Designing a nanobody against a DUF2203 family protein

The target was a DUF2203 family protein from Chloroflexota, or possibly one domain of it. The site was a largely helical surface with adjoining strands and loops, and the binder was a 113-residue nanobody. All structures and outcomes here were computed, and none was checked by experiment.

Target sequence: MMESDQFTLDEANALVPWLAETFRKLELVRQEYVTLQERISDLAKRSGSDDETAQLAASAELLARQIEEAVEDILDRGIIVRDVAIGLVDFPSQREGREVYLCWIGGEERIDFWHETNRGFSHRERL

Starting nanobody: EVQLVESGGGVVQPGGSLRLSCVASRIIFSARILAWYRQTPGNQRDWLATISTTGGTYYADSVKGRFTVSRDNAKNTVYLQMNSLRPEDTALYYCRDWIVGYWGQGTLVTVSS

Co-folded model of the target and the binder:
């Protein structure tokens, strides 16, 4: 309707290899970010905001922007990102003349599930 | 230990508004990506909105146009402004450090006449 173009199942499945690679690379950045954030948290407890904490926070912001860029690449293709950590995305689609979402989560080899636009992952149904 | 504490939940009539707050402690907040989720009984927590380190926002279709996420880094706080509330918005609302995965304890919103 007023949203991005819709996907057929075949179109969405054609993007699964790209999504899998994108989330694989993103997971590497996410792990580095998580480690850095844990270190920042530990340092902030002991010293508050000092120069080392500020330098590490700036590094974490750079990693966050890399994550955000990867998310934007996915969004620019018309794919909705629900949860970065587990690779949960939705593809706008149609089923029996109405708008639905095709649902994919990291680790799935193809898209086998869908749900209503007012529902989420917990209500997805097999295609 | 990182702690996220939600507040602002309550009972409101359909069409009403609420503002939720999530205060984070023991973190450098400006480098964190924050998100709101909600959970109804018997279901998983569902994503609603995310706010980036630079203030960029993303929304689930179910809340787009009605909910607004914002942040105040000086107060270590993320907000969820909820307008035009509907009975189906009744849920336990959670704040989350989106990338690291920490959860708050939740604040209950009930929309009923």
């Amino acid at each position: 309707m007023m949203e991005s173009d819709q996907f057929t199942l075949d179109e969405a499945n054609a993007l699964v290899p790209w999504l899998a690679e994108t989330f694989r690379k993103l997971e590497l950045v996410r792990q580095e970010y998580v480690t850095l954030q844990e270190r920042i948290s530990d340092l902030a407890k002991r010293s508050g905001s000092d120069d080392e904490t500020a330098q590490l926070a700036a590094s974490a912001e750079l990693l966050a922007r890399q994550i955000e860029e990867a998310v934007e690449d996915i969004l620019d293709r018309g794919i909705i990102v629900r949860d970065v950590a587990i690779g949960l995305v939705d593809f706008p689609s149609q089923r029996e003349g109405r708008e639905v979402y095709l649902c994919w989560i990291g680790g799935e080899e193809r898209i086998d599930f869908w749900h209503e636009t007012n529902r989420g992952f917990s209500h997805r149904e097999r295609l | 230990e990182v702690q996220l504490v939600e507040s602002g939940g309550g009972v409101v009539q359909p069409g009403g508004s609420l503002r939720l707050s999530c205060v984070a402690s023991r973190i450098i907040f400006s480098a964190r990506i924050l998100a709101w989720y909600r959970q109804t009984p018997g279901n998983q927590r569902d994503w609603l909105a995310t706010i980036s380190t630079t203030g960029g926002t993303y929304y689930a279709d179910s809340v787009k146009g009605r909910f607004t996420v914002s942040r105040d880094n000086a107060k270590n706080t993320v907000y969820l402004q909820m307008n035009s509330l509907r009975p189906e918005d009744t849920a336990l609302y959670y704040c989350r450090d989106w990338i690291v995965g920490y959860w708050g304890q939740g604040t209950l919103v009930t929309v009923s006449s």

Residues are numbered sequentially along each chain, not by an antibody scheme. Each variant was built on the best design so far, the incumbent, and compared with it. Mutations always refer to the nanobody.

The first variant put aspartate in place of Ser52, tryptophan in place of Tyr58 and valine in place of Trp98, and was predicted to bind far worse. No reliable complex emerged. In CDR2, Ser52 had rested against the target's Glu68, so an acid there may have been repelled. In CDR3, Trp98 had covered the target's Val84. The three effects could not be separated.

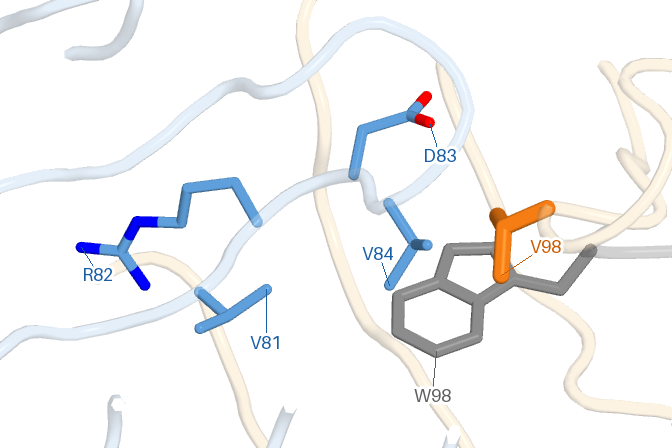
Valine in place of Trp98 near target Val81, Arg82, Asp83 and Val84, with the old side chain gray, the new one orange and target residues blue. These views use one predicted model apiece and draw its polar contacts as dashes; the text goes by what most predictions agree on, which may be fewer bonds.

Phenylalanine in place of Ile99 sharply decreased predicted affinity. This CDR3 isoleucine had nestled among the target's Arg30, Tyr33, Ile67 and Val84, with its backbone hydrogen-bonded to Arg30. The variant could not be placed with confidence, which suggests that a rigid ring suited this recess poorly.

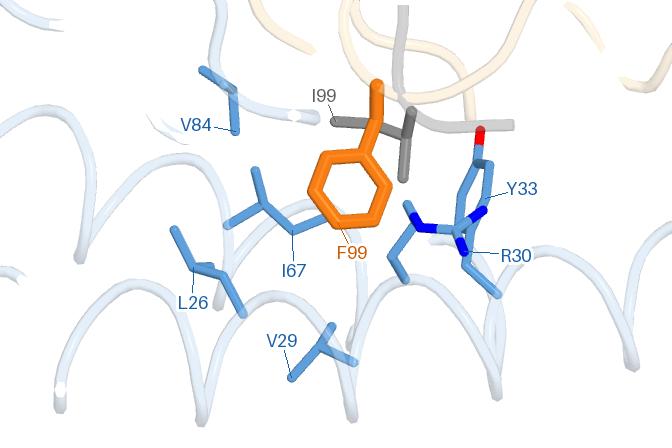
Phenylalanine in place of Ile99, with target Arg30, Tyr33, Ile67 and Val84.

In CDR1, aspartate in place of Ile28, threonine in place of Ala31 and tyrosine in place of Arg32 were together expected to reduce affinity. Asp28 gave up the hydrophobic contact with the target's Ile40. Tyr32 still lay against the target's Gln37 but lacked the arginine's hydrogen bond, although Thr31 made one to that residue. The whole nanobody shifted, making blame hard to assign.

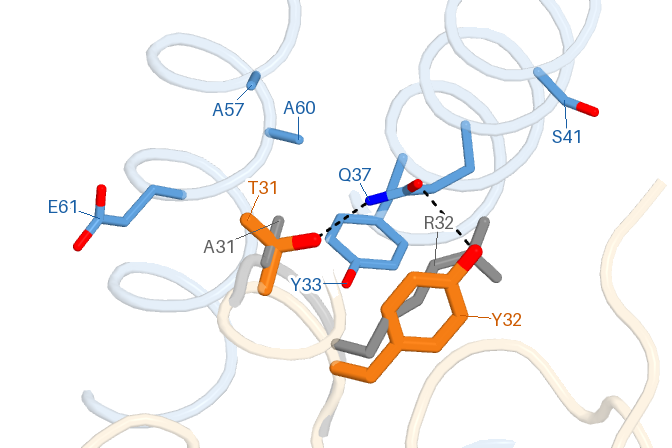
Threonine in place of Ala31 and tyrosine in place of Arg32, near target Tyr33, Gln37 and Glu61.

With serine in place of Arg32, the nanobody was predicted to bind better. The serine only grazed the target's Tyr33 and Gln37, surrendering the arginine's hydrogen bond. However, the nanobody's Ile28 gained a backbone hydrogen bond to Gln37 and contact with the target's Ala57, so removing a long side chain probably let CDR1 settle more closely. This became the incumbent.

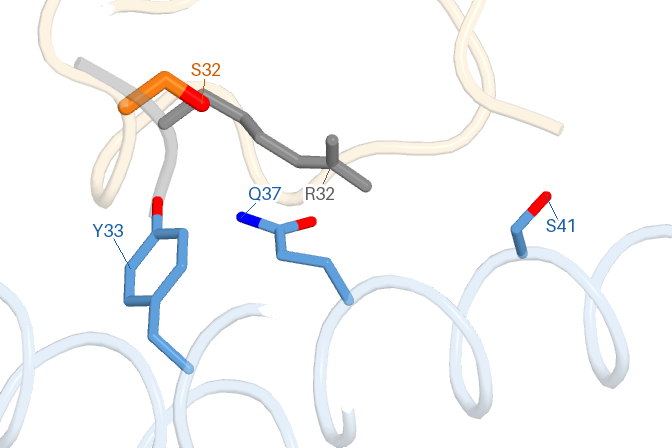
Serine in place of Arg32, with target Tyr33, Gln37 and Ser41.

Phenylalanine in place of Ser52 was predicted to boost binding. Where serine had reached only the target's Glu68, the ring also covered Val71 and Glu72; even glutamates offer nonpolar carbons to lie against. The nanobody's Tyr58 and Gln44 gained hydrogen bonds to the target backbone at Val81 and Ser122, respectively, although its Tyr37 lost one to the target's Asp83. Phe52 was carried forward with Ser32.

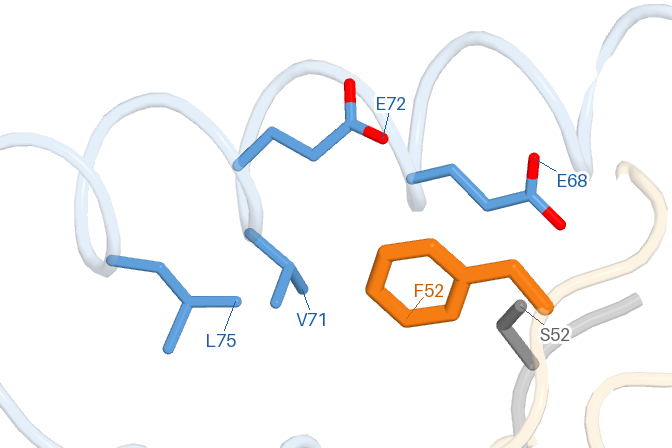
Phenylalanine in place of Ser52, with target Glu68, Val71, Glu72 and Leu75.

Predicted affinity decreased with glycine in place of Tyr58. The tyrosine had leaned on the target's Leu75 while hydrogen-bonding to the Val81 backbone, and glycine did neither. The bond from the nanobody's Gln44 to the target's Ser122 also disappeared.

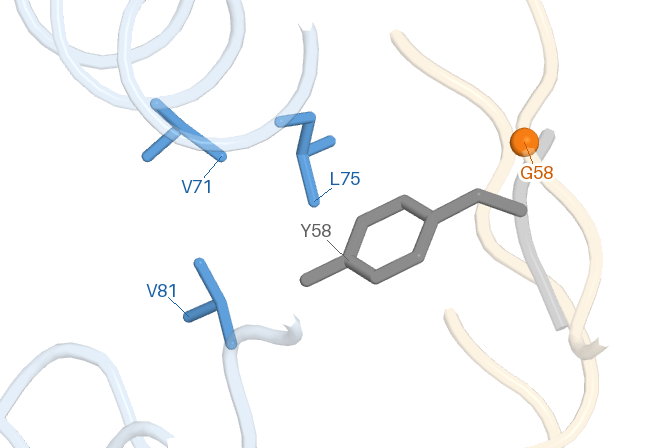
Glycine in place of Tyr58, with target Val71, Leu75 and Val81.

The combination of valine in place of Ile33, glycine in place of Arg96 and phenylalanine in place of Ile99 was predicted to bind much worse. Val33 kept its contact with the target's Glu68, but Gly96 forfeited the CDR3 salt bridge to the target's Asp83. Phe99 found room this time, reaching the target's Ala64, Glu68 and Val84, while framework hydrogen bonds were lost. Both the missing charge and the ring were plausible liabilities.

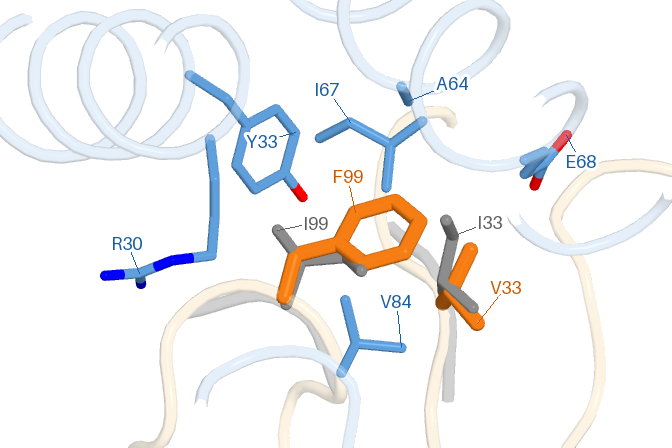
Phenylalanine in place of Ile99 and valine in place of Ile33, near target Arg30, Tyr33, Ile67 and Glu68.

Lysine in place of Ile33, glutamate in place of Trp98 and leucine in place of Val100 were expected to reduce affinity greatly. The tryptophan had spread over the target's Val71, Val81 and Val84, whereas glutamate only brushed Val84. Lys33 made little contact despite the opposite charge of the target's Glu68. Leu100 added contact with the target's Gln37, but the nanobody shifted and lost framework contacts. Charged groups were probably poor replacements for nonpolar packing.

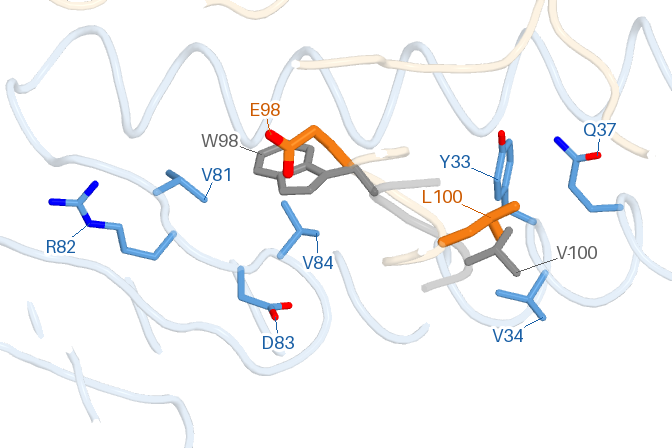
Leucine in place of Val100 and glutamate in place of Trp98, near target Tyr33, Val34, Val81 and Val84.

Serine in place of Tyr58, glutamate in place of Arg96 and phenylalanine in place of Tyr102 were predicted to diminish binding. Ser58 lost the tyrosine's hold on the target's Leu75 and Val81, and Glu96 turned the salt bridge with the target's Asp83 into a meeting of like charges. Either could account for the result. Position 102 in CDR3 made no lasting contact before or after.

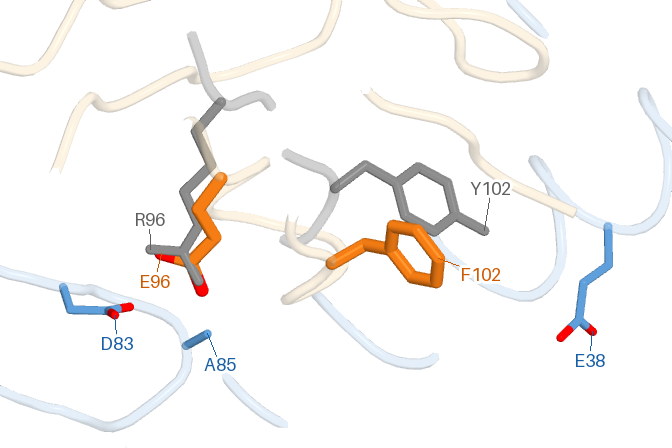
Glutamate in place of Arg96 and phenylalanine in place of Tyr102, with target Glu38, Asp83 and Ala85.

Alanine in place of Ile33 brought a large drop in predicted affinity. This CDR1 isoleucine had lain against the target's Glu68, which alanine no longer reached. The nanobody's Gln44, Tyr58 and Ile99 lost interactions too, suggesting that the isoleucine helped seat the wider interface.

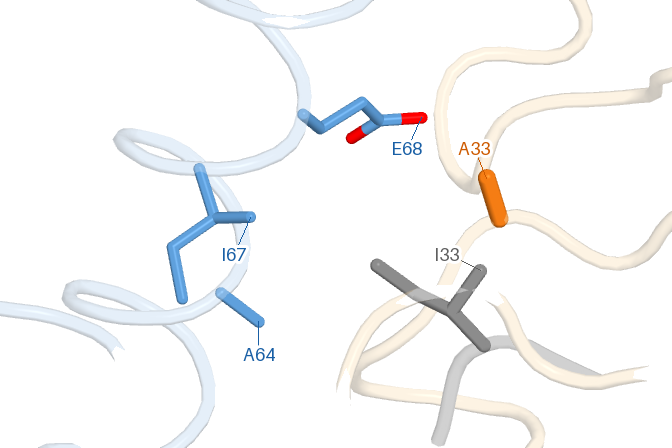
Alanine in place of Ile33, with target Ala64, Ile67 and Glu68.

Lysine in place of Ala31 left predicted affinity about the same. The lysine formed a salt bridge with the target's Glu61, but no longer touched Ala60, and the nanobody's Ser30 and Tyr58 lost hydrogen bonds. Gains and losses apparently cancelled, and the incumbent stayed.

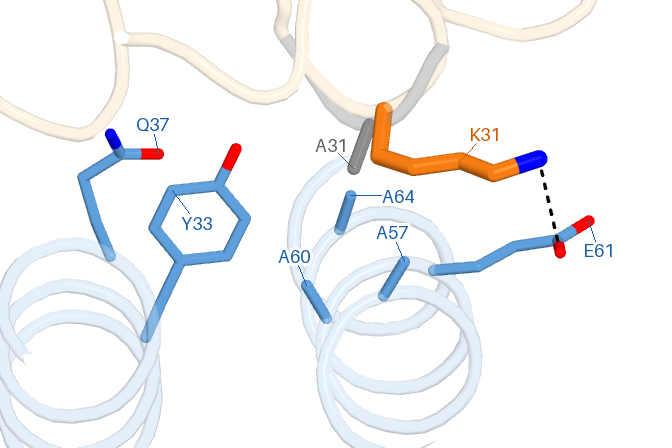
Lysine in place of Ala31, with target Tyr33, Ala60 and Glu61.

With leucine in place of Phe52, the nanobody was predicted to bind worse. Leucine still met the target's Glu68 and Glu72 but missed Val71, and the hydrogen bonds from the nanobody's Gln44 and Tyr58 vanished. Hydrophobicity alone seemed insufficient here.

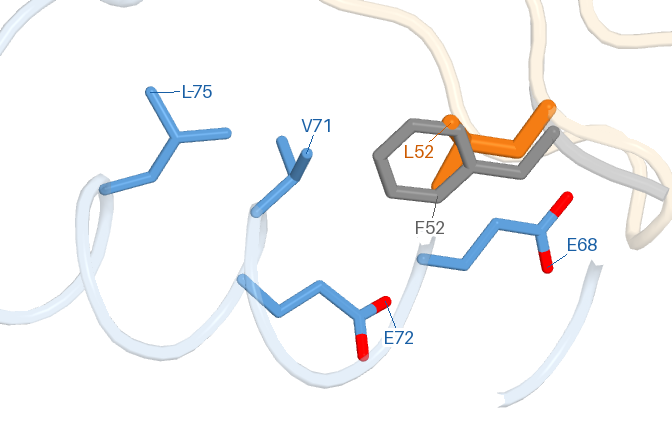
Leucine in place of Phe52, with target Glu68, Val71 and Glu72.

Histidine in place of Phe52 was expected to reduce affinity. Its smaller, more polar ring retained the target's Glu68 and Val71 but missed Glu72, and the same hydrogen bonds were lost. Phenylalanine's advantage probably lay in spanning the whole patch.

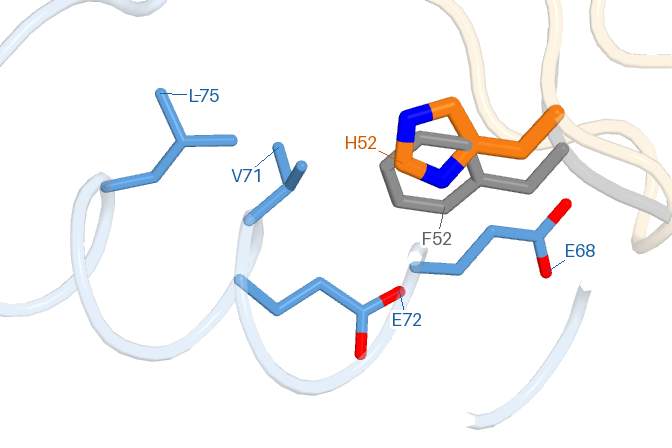
Histidine in place of Phe52, with target Glu68, Val71 and Glu72.

Isoleucine in place of Ala31, asparagine in place of Ser32 and leucine in place of Val100 together lowered predicted affinity. Asn32 gained a hydrogen bond to the target's Tyr33, but Ile31 lost the alanine's backbone bond to that residue and its fit against the target's Ala60 and Glu61. Leu100 traded the target's Val34 for Gln37. A disturbed CDR1 was one possible cause.

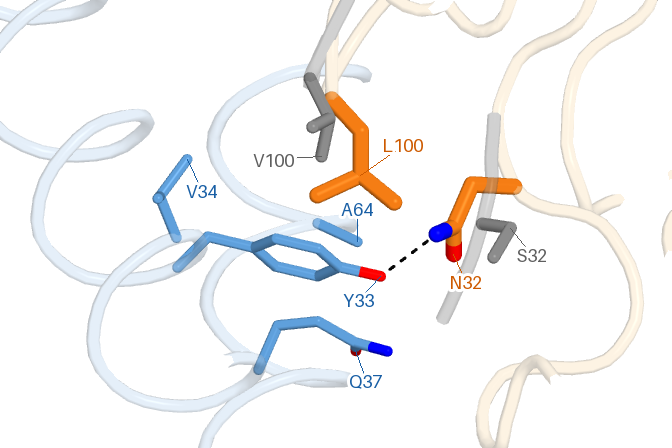
Leucine in place of Val100 and asparagine in place of Ser32, near target Tyr33, Val34 and Gln37.

Threonine in place of Ile28, arginine in place of Ala31 and tryptophan in place of Ile99 were predicted to diminish binding severely. No dependable arrangement was found, so there were no new contacts to inspect. A large ring in the recess by the target's Tyr33 and Ile67 was suspect, given the earlier phenylalanine, but the CDR1 mutations may have contributed.

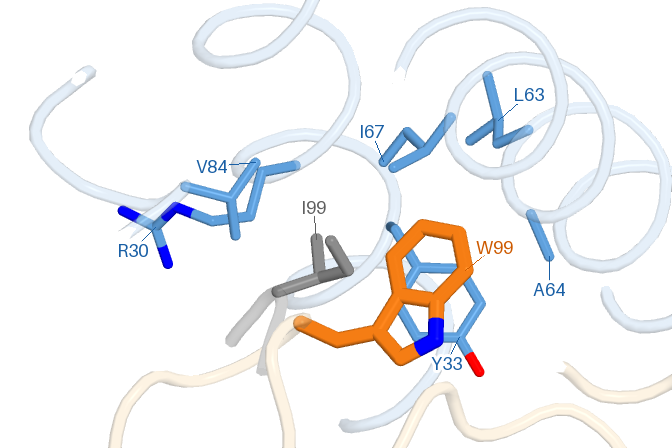
Tryptophan in place of Ile99, with target Arg30, Tyr33, Ile67 and Val84.

A variant with glycine in place of Ser32, tyrosine in place of Phe52 and glutamine in place of Ile99 was predicted to bind far worse. Tyr52 exchanged the target's Glu72 for Leu75, and Gln99 kept the backbone bond to the target's Arg30 but no longer packed against it. Gly32 had no persistent contact, and CDR1 gained some interactions while losing others. These changes did not clearly explain so large a decline.

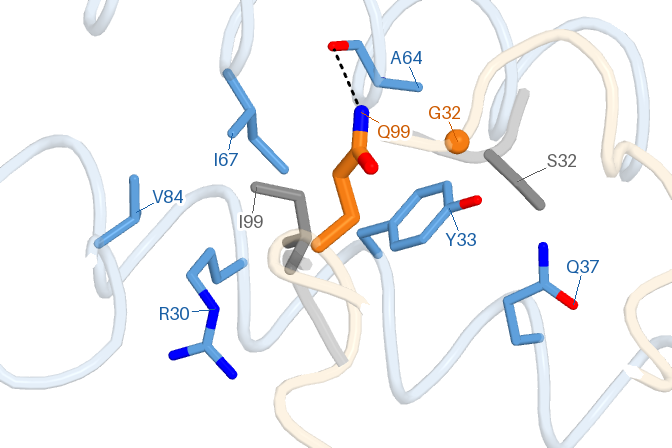
Glutamine in place of Ile99 and glycine in place of Ser32, near target Arg30, Tyr33, Gln37 and Ile67.

Tyrosine in place of Ile28, threonine in place of Ile99 and arginine in place of Tyr102 were expected to enhance affinity. Tyr28 retained the target's Ile40 and Ala57, bonded to Gln37 through its backbone, and added packing and a hydrogen bond with Glu61, which the nanobody's Ser30 relinquished. Thr99, branched like isoleucine but smaller, kept the target's Arg30 and Tyr33 while losing Ile67. Arg102 made no lasting contact. The tyrosine offered the most visible gain, but it was not tested alone. All three mutations entered the new incumbent.

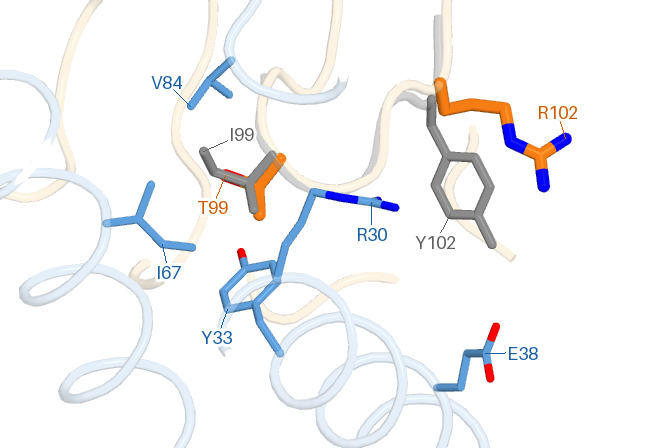
Threonine in place of Ile99 and arginine in place of Tyr102, with target Arg30, Tyr33, Glu38 and Ile67.

Predicted affinity decreased with leucine in place of Tyr28, leucine in place of Phe52 and phenylalanine in place of Tyr58. Leu28 lost the target's Ile40 and Glu61, and Leu52 held only Glu68. Phe58 covered the target's Val71 and Leu75 but, lacking a hydroxyl, made no bond to Val81. Leu52 had already fared worse alone, so the cost of the other two remained uncertain.

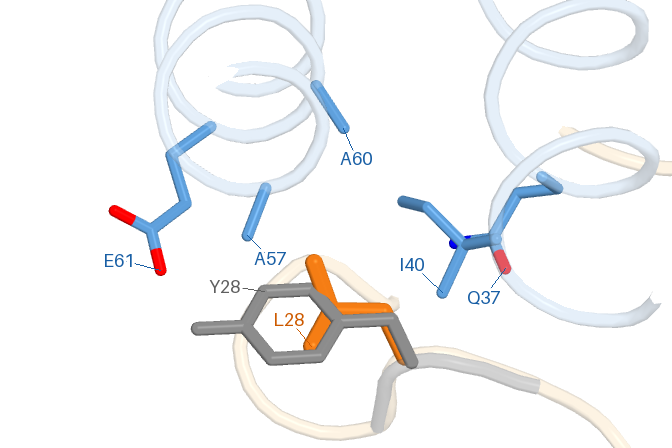
Leucine in place of Tyr28, with target Gln37, Ile40, Ala57 and Glu61.

The best design overall therefore carried Tyr28, Ser32, Phe52, Thr99 and Arg102. It was predicted to bind far better than the starting nanobody, with a confidently modelled interface.

Final nanobody: EVQLVESGGGVVQPGGSLRLSCVASRIYFSASILAWYRQTPGNQRDWLATIFTTGGTYYADSVKGRFTVSRDNAKNTVYLQMNSLRPEDTALYYCRDWTVGRWGQGTLVTVSS

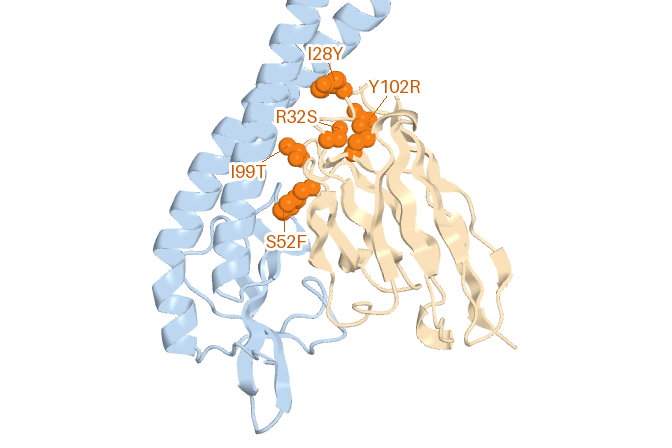
The final complex, with the target pale blue, the nanobody pale orange and side chains that differ from the start as orange spheres.

Against this target, the predictions favored broad side chains lying along the helices: nanobody Phe52 across target Glu68, Val71 and Glu72, nanobody Ile33 against target Ile67 and Glu68, and nanobody Tyr58 reaching target Leu75 and the Val81 backbone. With less direct support, they favored tyrosine at 28 between target Ile40 and Glu61, tryptophan at 98 over the target's valines, and arginine at 96 opposite target Asp83. The framework's Tyr37, Asn43, Gln44, Asp46 and Trp47 also engaged the target around Arg82 and Ser122, though none was varied.

Elsewhere the predictions favored restraint: serine at 32, and a compact, branched residue at 99 with its backbone bonded to target Arg30. At 31, lysine offered no net gain over alanine. They argued against large rings at 99, against trimming 33, 52 or 58, and more tentatively against acids at 96 and 98. Despite the site's acidic residues, the clearest predicted gains came from shape and packing rather than added salt bridges.